Biochemist: The starting design is an antibody Fv against a putative nucleotidyltransferase from Halanaerobium.

Target: MSKKYPLLFKDSKKEEKEKRRQEALTKAKEAAKVLKEKYKAEKVVLFGSVLDQDRFYLRSDVDLAVFGLKDELFYKAYAEVMNILSGFEVDLLDYKECRESFKKEIKERGVEL

Starting design: VH: QVQLQESGPGLVKPSETLSLTCTVSGFSVSDYSIHWVRQAPGKGLEWLGVIVDAGNNFYNTPFTSRLTISVDTSKNQFSLKLSSVTAADTAVYYCARPEGSYLLHWGQGTLVTVSS VL: EIVLTQSPDFQSVTPKEKVTITCRASQSVRESLHWYQQKPDQSPKLLIKHADKLVSGIPSRFSGSGSGTDFTLTINSLEAEDAATYYCQQSNRLPPTFGQGTKLEIK

Here is the predicted structure of the unmutated complex.
Amino acid sequence: MSKKYPLLFKDSKKEEKEKRRQEALTKAKEAAKVLKEKYKAEKVVLFGSVLDQDRFYLRSDVDLAVFGLKDELFYKAYAEVMNILSGFEVDLLDYKECRESFKKEIKERGVEL
Amino acid sequence: QVQLQESGPGLVKPSETLSLTCTVSGFSVSDYSIHWVRQAPGKGLEWLGVIVDAGNNFYNTPFTSRLTISVDTSKNQFSLKLSSVTAADTAVYYCARPEGSYLLHWGQGTLVTVSS
Amino acid sequence: EIVLTQSPDFQSVTPKEKVTITCRASQSVRESLHWYQQKPDQSPKLLIKHADKLVSGIPSRFSGSGSGTDFTLTINSLEAEDAATYYCQQSNRLPPTFGQGTKLEIK
Repeated sequence: MSKKYPLLFKDSKKEEKEKRRQEALTKAKEAAKVLKEKYKAEKVVLFGSVLDQDRFYLRSDVDLAVFGLKDELFYKAYAEVMNILSGFEVDLLDYKECRESFKKEIKERGVEL
Repeated sequence: QVQLQESGPGLVKPSETLSLTCTVSGFSVSDYSIHWVRQAPGKGLEWLGVIVDAGNNFYNTPFTSRLTISVDTSKNQFSLKLSSVTAADTAVYYCARPEGSYLLHWGQGTLVTVSS
Repeated sequence: EIVLTQSPDFQSVTPKEKVTITCRASQSVRESLHWYQQKPDQSPKLLIKHADKLVSGIPSRFSGSGSGTDFTLTINSLEAEDAATYYCQQSNRLPPTFGQGTKLEIK
């Protein structure tokens, strides 16, 4: 059965994953705009598997690092980002609270939104 | 000086709505989120929810249908309502204000007992 | 939801001894793990933030370590006043969650 229709089954899962990844990218840009404009963040960096079409699965997280966010606004910002990225699991990382090795990884491999 | 104080009815009958307030001083309710956490007698801490702004709250999954958290800026107060209570909702209820991602400032807590 | 499991649930301890409490997360929380102390009839009190950063005003006998899924709170030389229940809490993902608690009593 699977040998008779290999292209159909392979392509359907790959296409579905890529559509979901593109939705995540679009919503992450919307979230970054809100973080910068409403919450006055200096910048927002997308990182992790969402950047790589071969590593982003249907249940993968969307990882965002936020720079220059006031401490009192962290949970307000996070909850609003969760609403914008409804349908995705979201990690919102406060850049200034990360260890130096992880800060370097975000800067070197992340994409500024 | 940051201060938070919970107040509520002490005793609530089953099936009714539990209503609490958290009165704060030393900061503006418009600038900070407030978290609600409860603790059943002899049990651990259970996170209930956080207020972001009107109509944009986040509730822990078991409470999404029963919990409402709100803010009244004119009174410098946060409020919690939990509907359809049972004995399982008997707990000390805390409000807490974070500093970043951790909860630094806690109220003293108020015990609510659900009993006939 | 990220589940935090503490060990042990209860420990009877002798003053001046070193005490170690562990917290294991069901998935990585990176360094977003905090420790609280709660004495009877009191509110929780923050001890350690971000896995290993001692909060101002907390005695230096308290320390924290760990990253990812495995975390430790250490009391290097236990004092009688340290008899309390200790909780870990993660903030890596909404909703934040607490461990079930570890109760320390003095022998």

With residues numbered sequentially along each chain, how does the antibody sit?

Structural biologist: Every structure and outcome here is computed, not measured. Heavy-chain His35, Pro98 and Ser101 gather around target Tyr75, while light-chain Leu94 lies against Tyr75, Tyr78, Ala79 and Met82 on that target helix. Light-chain Arg30 and Arg93 pair with an acidic target patch of Asp61, Asp63, Glu89 and Asp91, and light-chain Glu31 and Asp52 pair with target Arg99.

Biochemist: How would you classify light-chain Asn92Leu, in CDR-L3?

Structural biologist: As affinity-enhancing in the predictions, so it becomes the working design. The backbone hydrogen bond to target Tyr78 stays, and leucine adds packing against target Asp91 and Leu93, which plausibly explains the gain. Elsewhere, light-chain Lys53 gains a salt bridge to target Glu97, while light-chain Arg30 loses one to target Asp91.

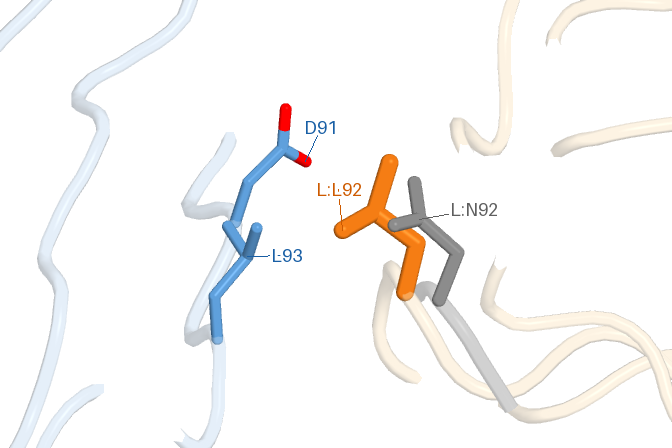
Light-chain Asn92Leu, with the old side chain gray, the new one orange, and target Asp91 and Leu93 blue. Here and below, any dashes link polar atoms that lie close in one sampled model; the description keeps to bonds found in a majority of the models.

Biochemist: What is the expected outcome of heavy-chain Val52Ala, in CDR-H2?

Structural biologist: Binding is likely improved, and the substitution is carried forward. Alanine still rests against target Lys76, though the backbone hydrogen bond goes. Heavy-chain Asp53 now pairs with that lysine, and heavy-chain Asn56 reaches target Glu80 and Asn83. In this background, a smaller side chain may let its neighbors settle closer.

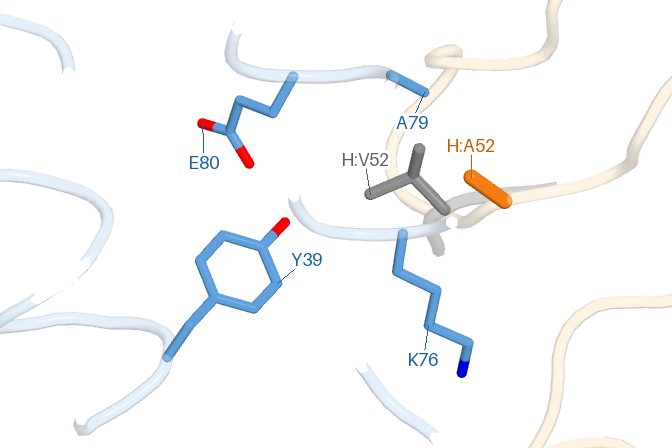
Heavy-chain Val52Ala with target Tyr39, Lys76, Ala79 and Glu80.

Biochemist: Does binding get worse or better with light-chain Lys53Phe, in CDR-L2?

Structural biologist: Far worse, by prediction. Lysine offers target Glu97 both a salt bridge and a hydrogen bond to its backbone. Phenylalanine can supply neither and finds no lasting contact, so lysine stays.

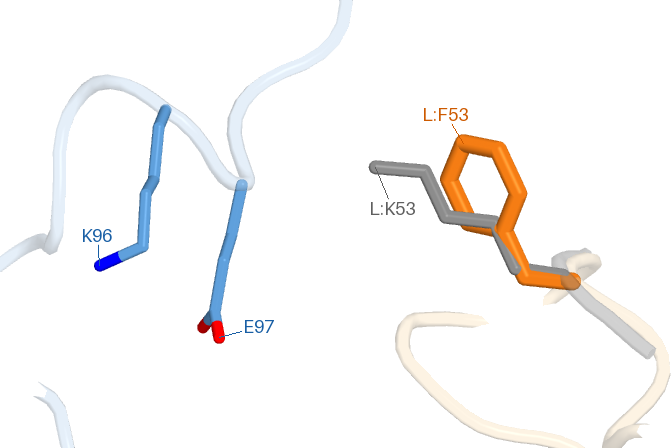
Light-chain Lys53Phe with target Lys96 and Glu97.

Biochemist: Is light-chain His50Asp, in the same loop, enhancing, reducing or neutral?

Structural biologist: It is predicted to reduce affinity sharply. Histidine hydrogen-bonds to target Glu97, whereas aspartate puts a negative charge beside it, and the salt bridge from light-chain Lys53 disappears too. Repulsion is the probable cause.

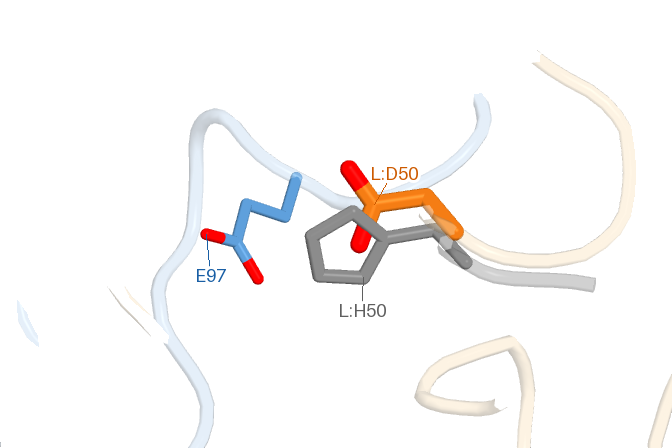
Light-chain His50Asp with target Glu97.

Biochemist: What should I expect from light-chain Leu92Phe?

Structural biologist: Badly impaired binding is expected relative to the working design. The ring keeps leucine's contacts with target Tyr78, Asp91 and Leu93, so those do not explain the drop. Salt bridges shift elsewhere, with some gained and the one from light-chain Lys53 to target Glu97 lost. Perhaps the bulkier ring alters how the antibody sits.

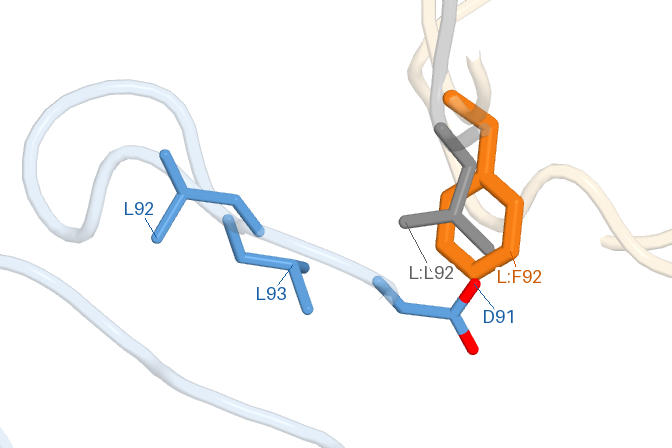
Light-chain Leu92Phe with target Asp91, Leu92 and Leu93.

Biochemist: Is a design with both heavy-chain Pro98Tyr and Gly100Gln, in CDR-H3, better or worse?

Structural biologist: Much worse, the predictions say. Proline lies against target Tyr75, and glycine grazes target Asp71, Phe74 and Tyr75. The new design cannot be placed reliably, so there are no contacts to compare. Replacing proline and glycine could reshape the loop, but neither substitution can be blamed alone.

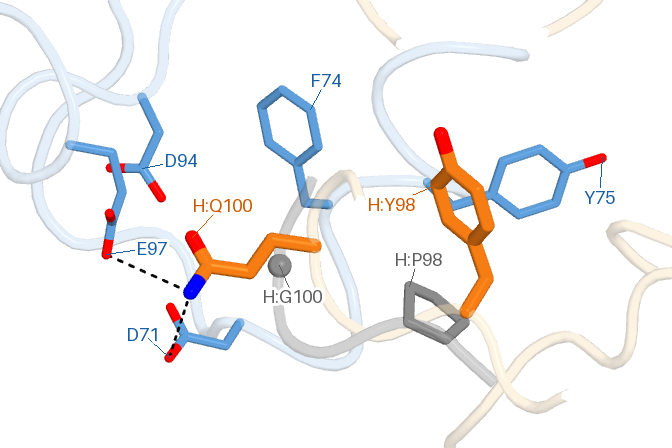
Heavy-chain Pro98Tyr and Gly100Gln with target Asp71, Phe74, Tyr75, Asp94 and Glu97.

Biochemist: How does light-chain Ser91Phe, in CDR-L3, classify?

Structural biologist: As strongly affinity-reducing in the model. Serine only brushes target Tyr75 and Tyr78, while phenylalanine presses against both and against target Phe74. However, heavy-chain Asp53 loses its salt bridge to target Lys76, and light-chain His50 its hydrogen bond to target Glu97. The added bulk may displace polar contacts on both chains.

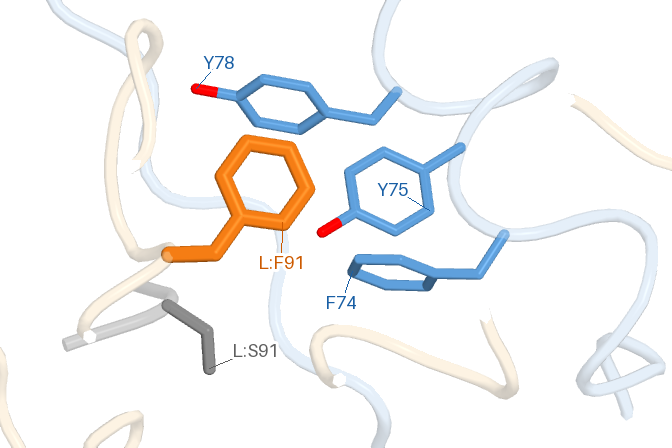
Light-chain Ser91Phe with target Phe74, Tyr75 and Tyr78.

Biochemist: What is the outlook for light-chain Lys53Tyr against the working design?

Structural biologist: Binding is expected to be impaired. Despite its hydroxyl, tyrosine replaces neither of lysine's interactions with target Glu97 and makes no stable target contact. Both aromatic replacements lose ground, suggesting that the flexible, positive side chain matters.

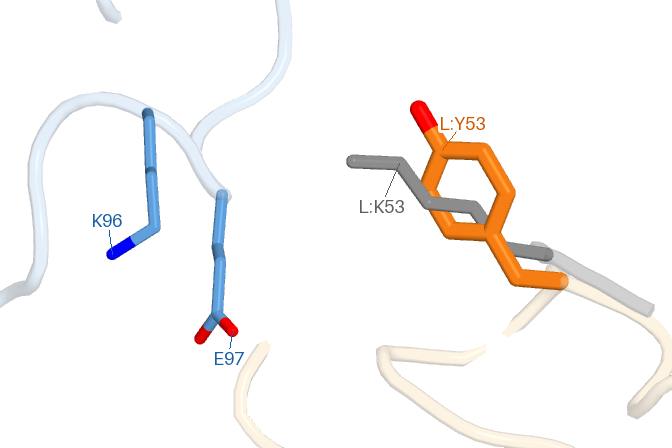
Light-chain Lys53Tyr with target Lys96 and Glu97.

Biochemist: Worse or better with heavy-chain Ser101Leu, in CDR-H3?

Structural biologist: Worse, as modelled. Leucine keeps serine's packing against target Phe74 and backbone hydrogen bond to target Tyr75, and adds packing on that tyrosine. Yet, among other shifts, light-chain His50 again loses its hydrogen bond to target Glu97. The larger side chain may cost more nearby than it gains locally.

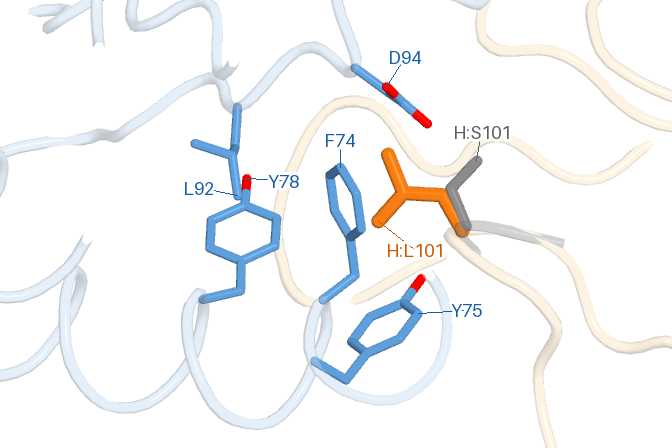
Heavy-chain Ser101Leu with target Phe74, Tyr75, Tyr78, Leu92 and Asp94.

Biochemist: Which class does heavy-chain Ser33Trp, in CDR-H1, fall into?

Structural biologist: Affinity-reducing, by a large predicted margin. In the working design, serine skims target Glu72, Tyr75 and Lys76. With tryptophan, no dependable arrangement of the complex emerges. The large ring may not fit against the helix, though there are no contacts to confirm that.

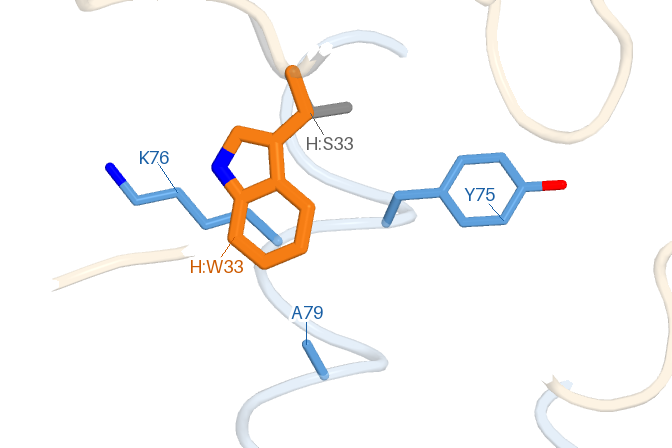
Heavy-chain Ser33Trp with target Tyr75, Lys76 and Ala79.

Biochemist: What outcome is expected for heavy-chain Gly55Asp, in CDR-H2?

Structural biologist: Computed binding is severely impaired. Glycine just reaches target Asn83, and aspartate holds no target contact. Backbone hydrogen bonds appear elsewhere, but heavy-chain Asp53 loses its salt bridge to target Lys76. The loop may need glycine's flexibility, or may tolerate another negative charge poorly.

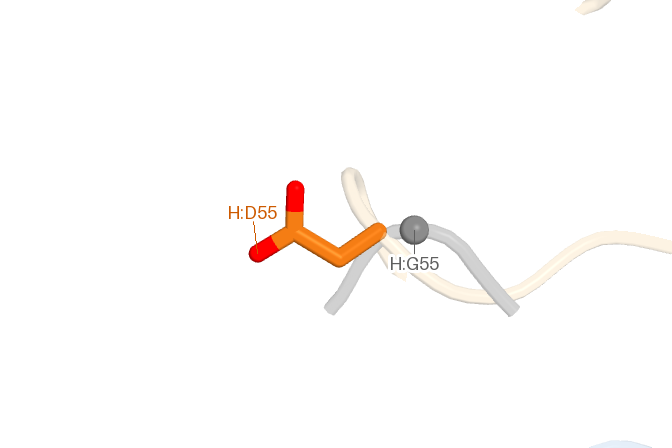
Heavy-chain Gly55Asp, with no target residue close enough to draw.

Biochemist: Can you tell me which way binding moves with light-chain Arg93Pro, in CDR-L3?

Structural biologist: It is predicted to get far worse. Arginine forms salt bridges with target Asp61 and Asp91 and lies against target Glu89. Proline makes only glancing contact with target Tyr78, Val90 and Asp91, and light-chain Leu92 loses its backbone hydrogen bond to that tyrosine. Lost charge and a constrained backbone probably both contribute.

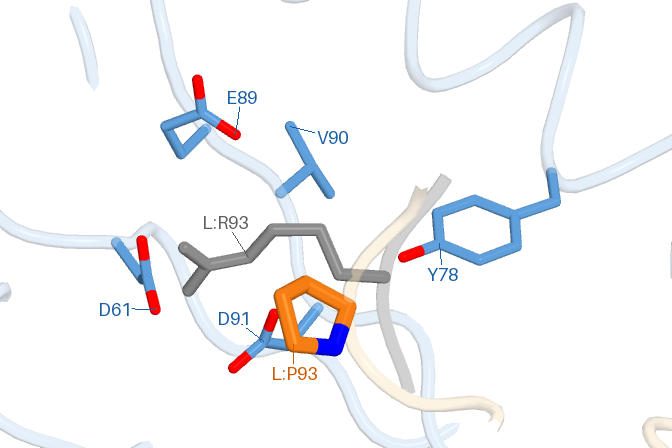
Light-chain Arg93Pro with target Asp61, Tyr78, Glu89, Val90 and Asp91.

Biochemist: Does heavy-chain Asp31Met, in CDR-H1, enhance affinity, reduce it or leave it alone?

Structural biologist: It reduces predicted affinity, so aspartate stays. Either residue makes only faint contact with target Glu72 and Lys76. Heavy-chain Phe58 loses its packing against target Met82, but the local contacts offer no clear explanation.

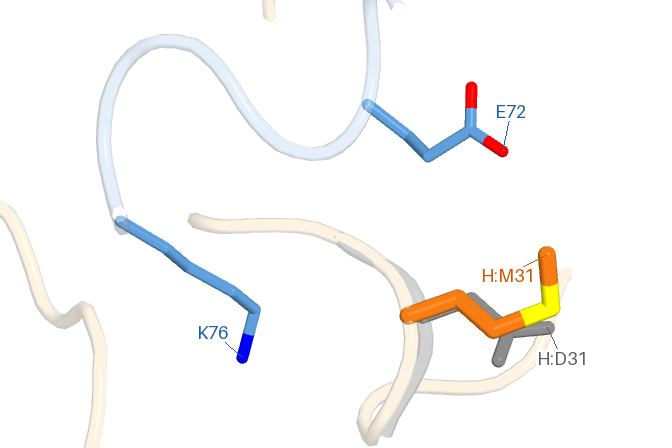
Heavy-chain Asp31Met with target Glu72 and Lys76.

Biochemist: How is heavy-chain Val29Ala, in the same loop, expected to compare?

Structural biologist: Modelled binding improves, and this becomes the working design. Neither residue has a persistent target contact, and nothing changes elsewhere in the interface. An effect on loop shape is conceivable, but the contacts do not explain the gain.

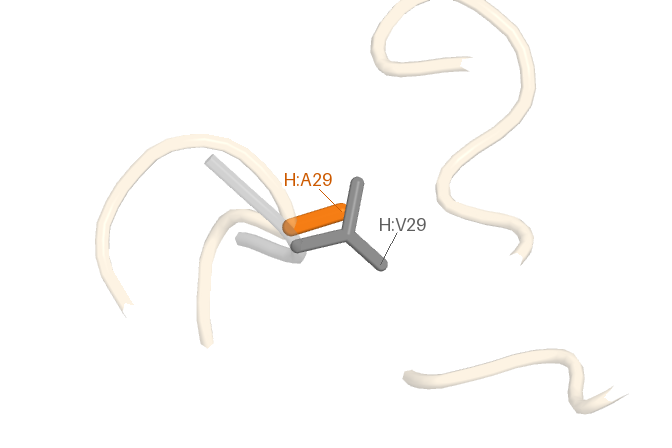
Heavy-chain Val29Ala, with no target residue near enough to show.

Biochemist: Is binding worse or better with heavy-chain Ala52Val, in CDR-H2, together with light-chain Pro96Leu, in CDR-L3?

Structural biologist: Better, by prediction, and both are kept. Alanine touches only target Lys76, whereas the restored valine lies against target Tyr75, Lys76 and Ala79 and regains its backbone hydrogen bond. Heavy-chain Asp53 loses a salt bridge to target Lys38 but escapes the like charge of target Glu80. Light-chain Leu96, like the proline, only grazes target Tyr75. Neither substitution can take sole credit, especially as alanine is favored over valine in the earlier background.

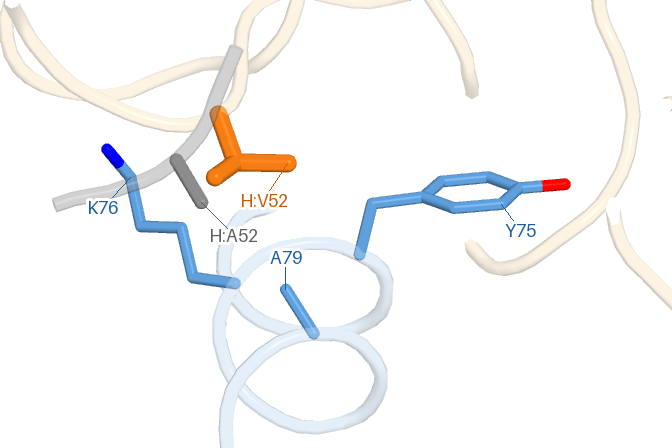
Heavy-chain Ala52Val with target Tyr75, Lys76 and Ala79.

Biochemist: Which design is best overall?

Structural biologist: That last one, which has a confidently modelled interface and is predicted to bind far better than the start. Its net substitutions are heavy-chain Val29Ala and light-chain Asn92Leu and Pro96Leu.

Final design: VH: QVQLQESGPGLVKPSETLSLTCTVSGFSASDYSIHWVRQAPGKGLEWLGVIVDAGNNFYNTPFTSRLTISVDTSKNQFSLKLSSVTAADTAVYYCARPEGSYLLHWGQGTLVTVSS VL: EIVLTQSPDFQSVTPKEKVTITCRASQSVRESLHWYQQKPDQSPKLLIKHADKLVSGIPSRFSGSGSGTDFTLTINSLEAEDAATYYCQQSLRLPLTFGQGTKLEIK

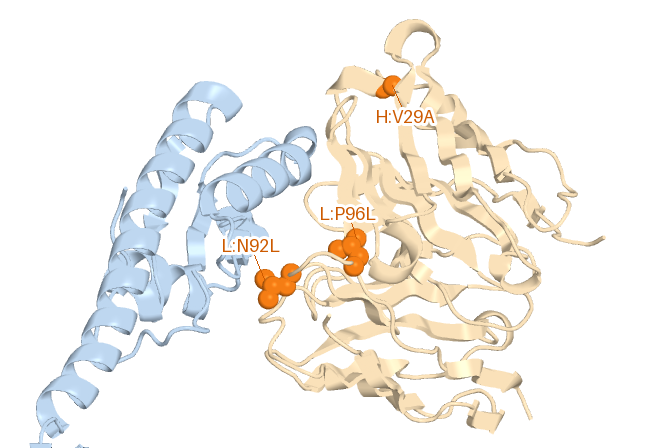
The whole final complex, with the target pale blue, the binder pale orange and side chains that differ from the start as orange spheres.

Biochemist: What does this target want from a binder?

Structural biologist: The predictions favor close packing along the target helix from Phe74 to Met82, supplied by heavy-chain His35, Val52, Phe58, Pro98 and Ser101 and light-chain Leu94. At light-chain 92 they prefer leucine to asparagine or phenylalanine, while heavy-chain 52 accommodates alanine or valine.

Around that core they favor complementary charge and hydrogen bonding: light-chain Arg30 and Arg93 at the target's acidic patch, light-chain His50 and Lys53 at target Glu97, light-chain Glu31 and Asp52 at target Arg99, and heavy-chain Asp53 at target Lys76.

They disfavor aspartate at light-chain 50 or heavy-chain 55, aromatics at light-chain 53, and proline at light-chain 93. They also favor keeping the small serines at heavy-chain 33 and 101 and light-chain 91, where the bulkier replacements lower predicted binding even when they add packing.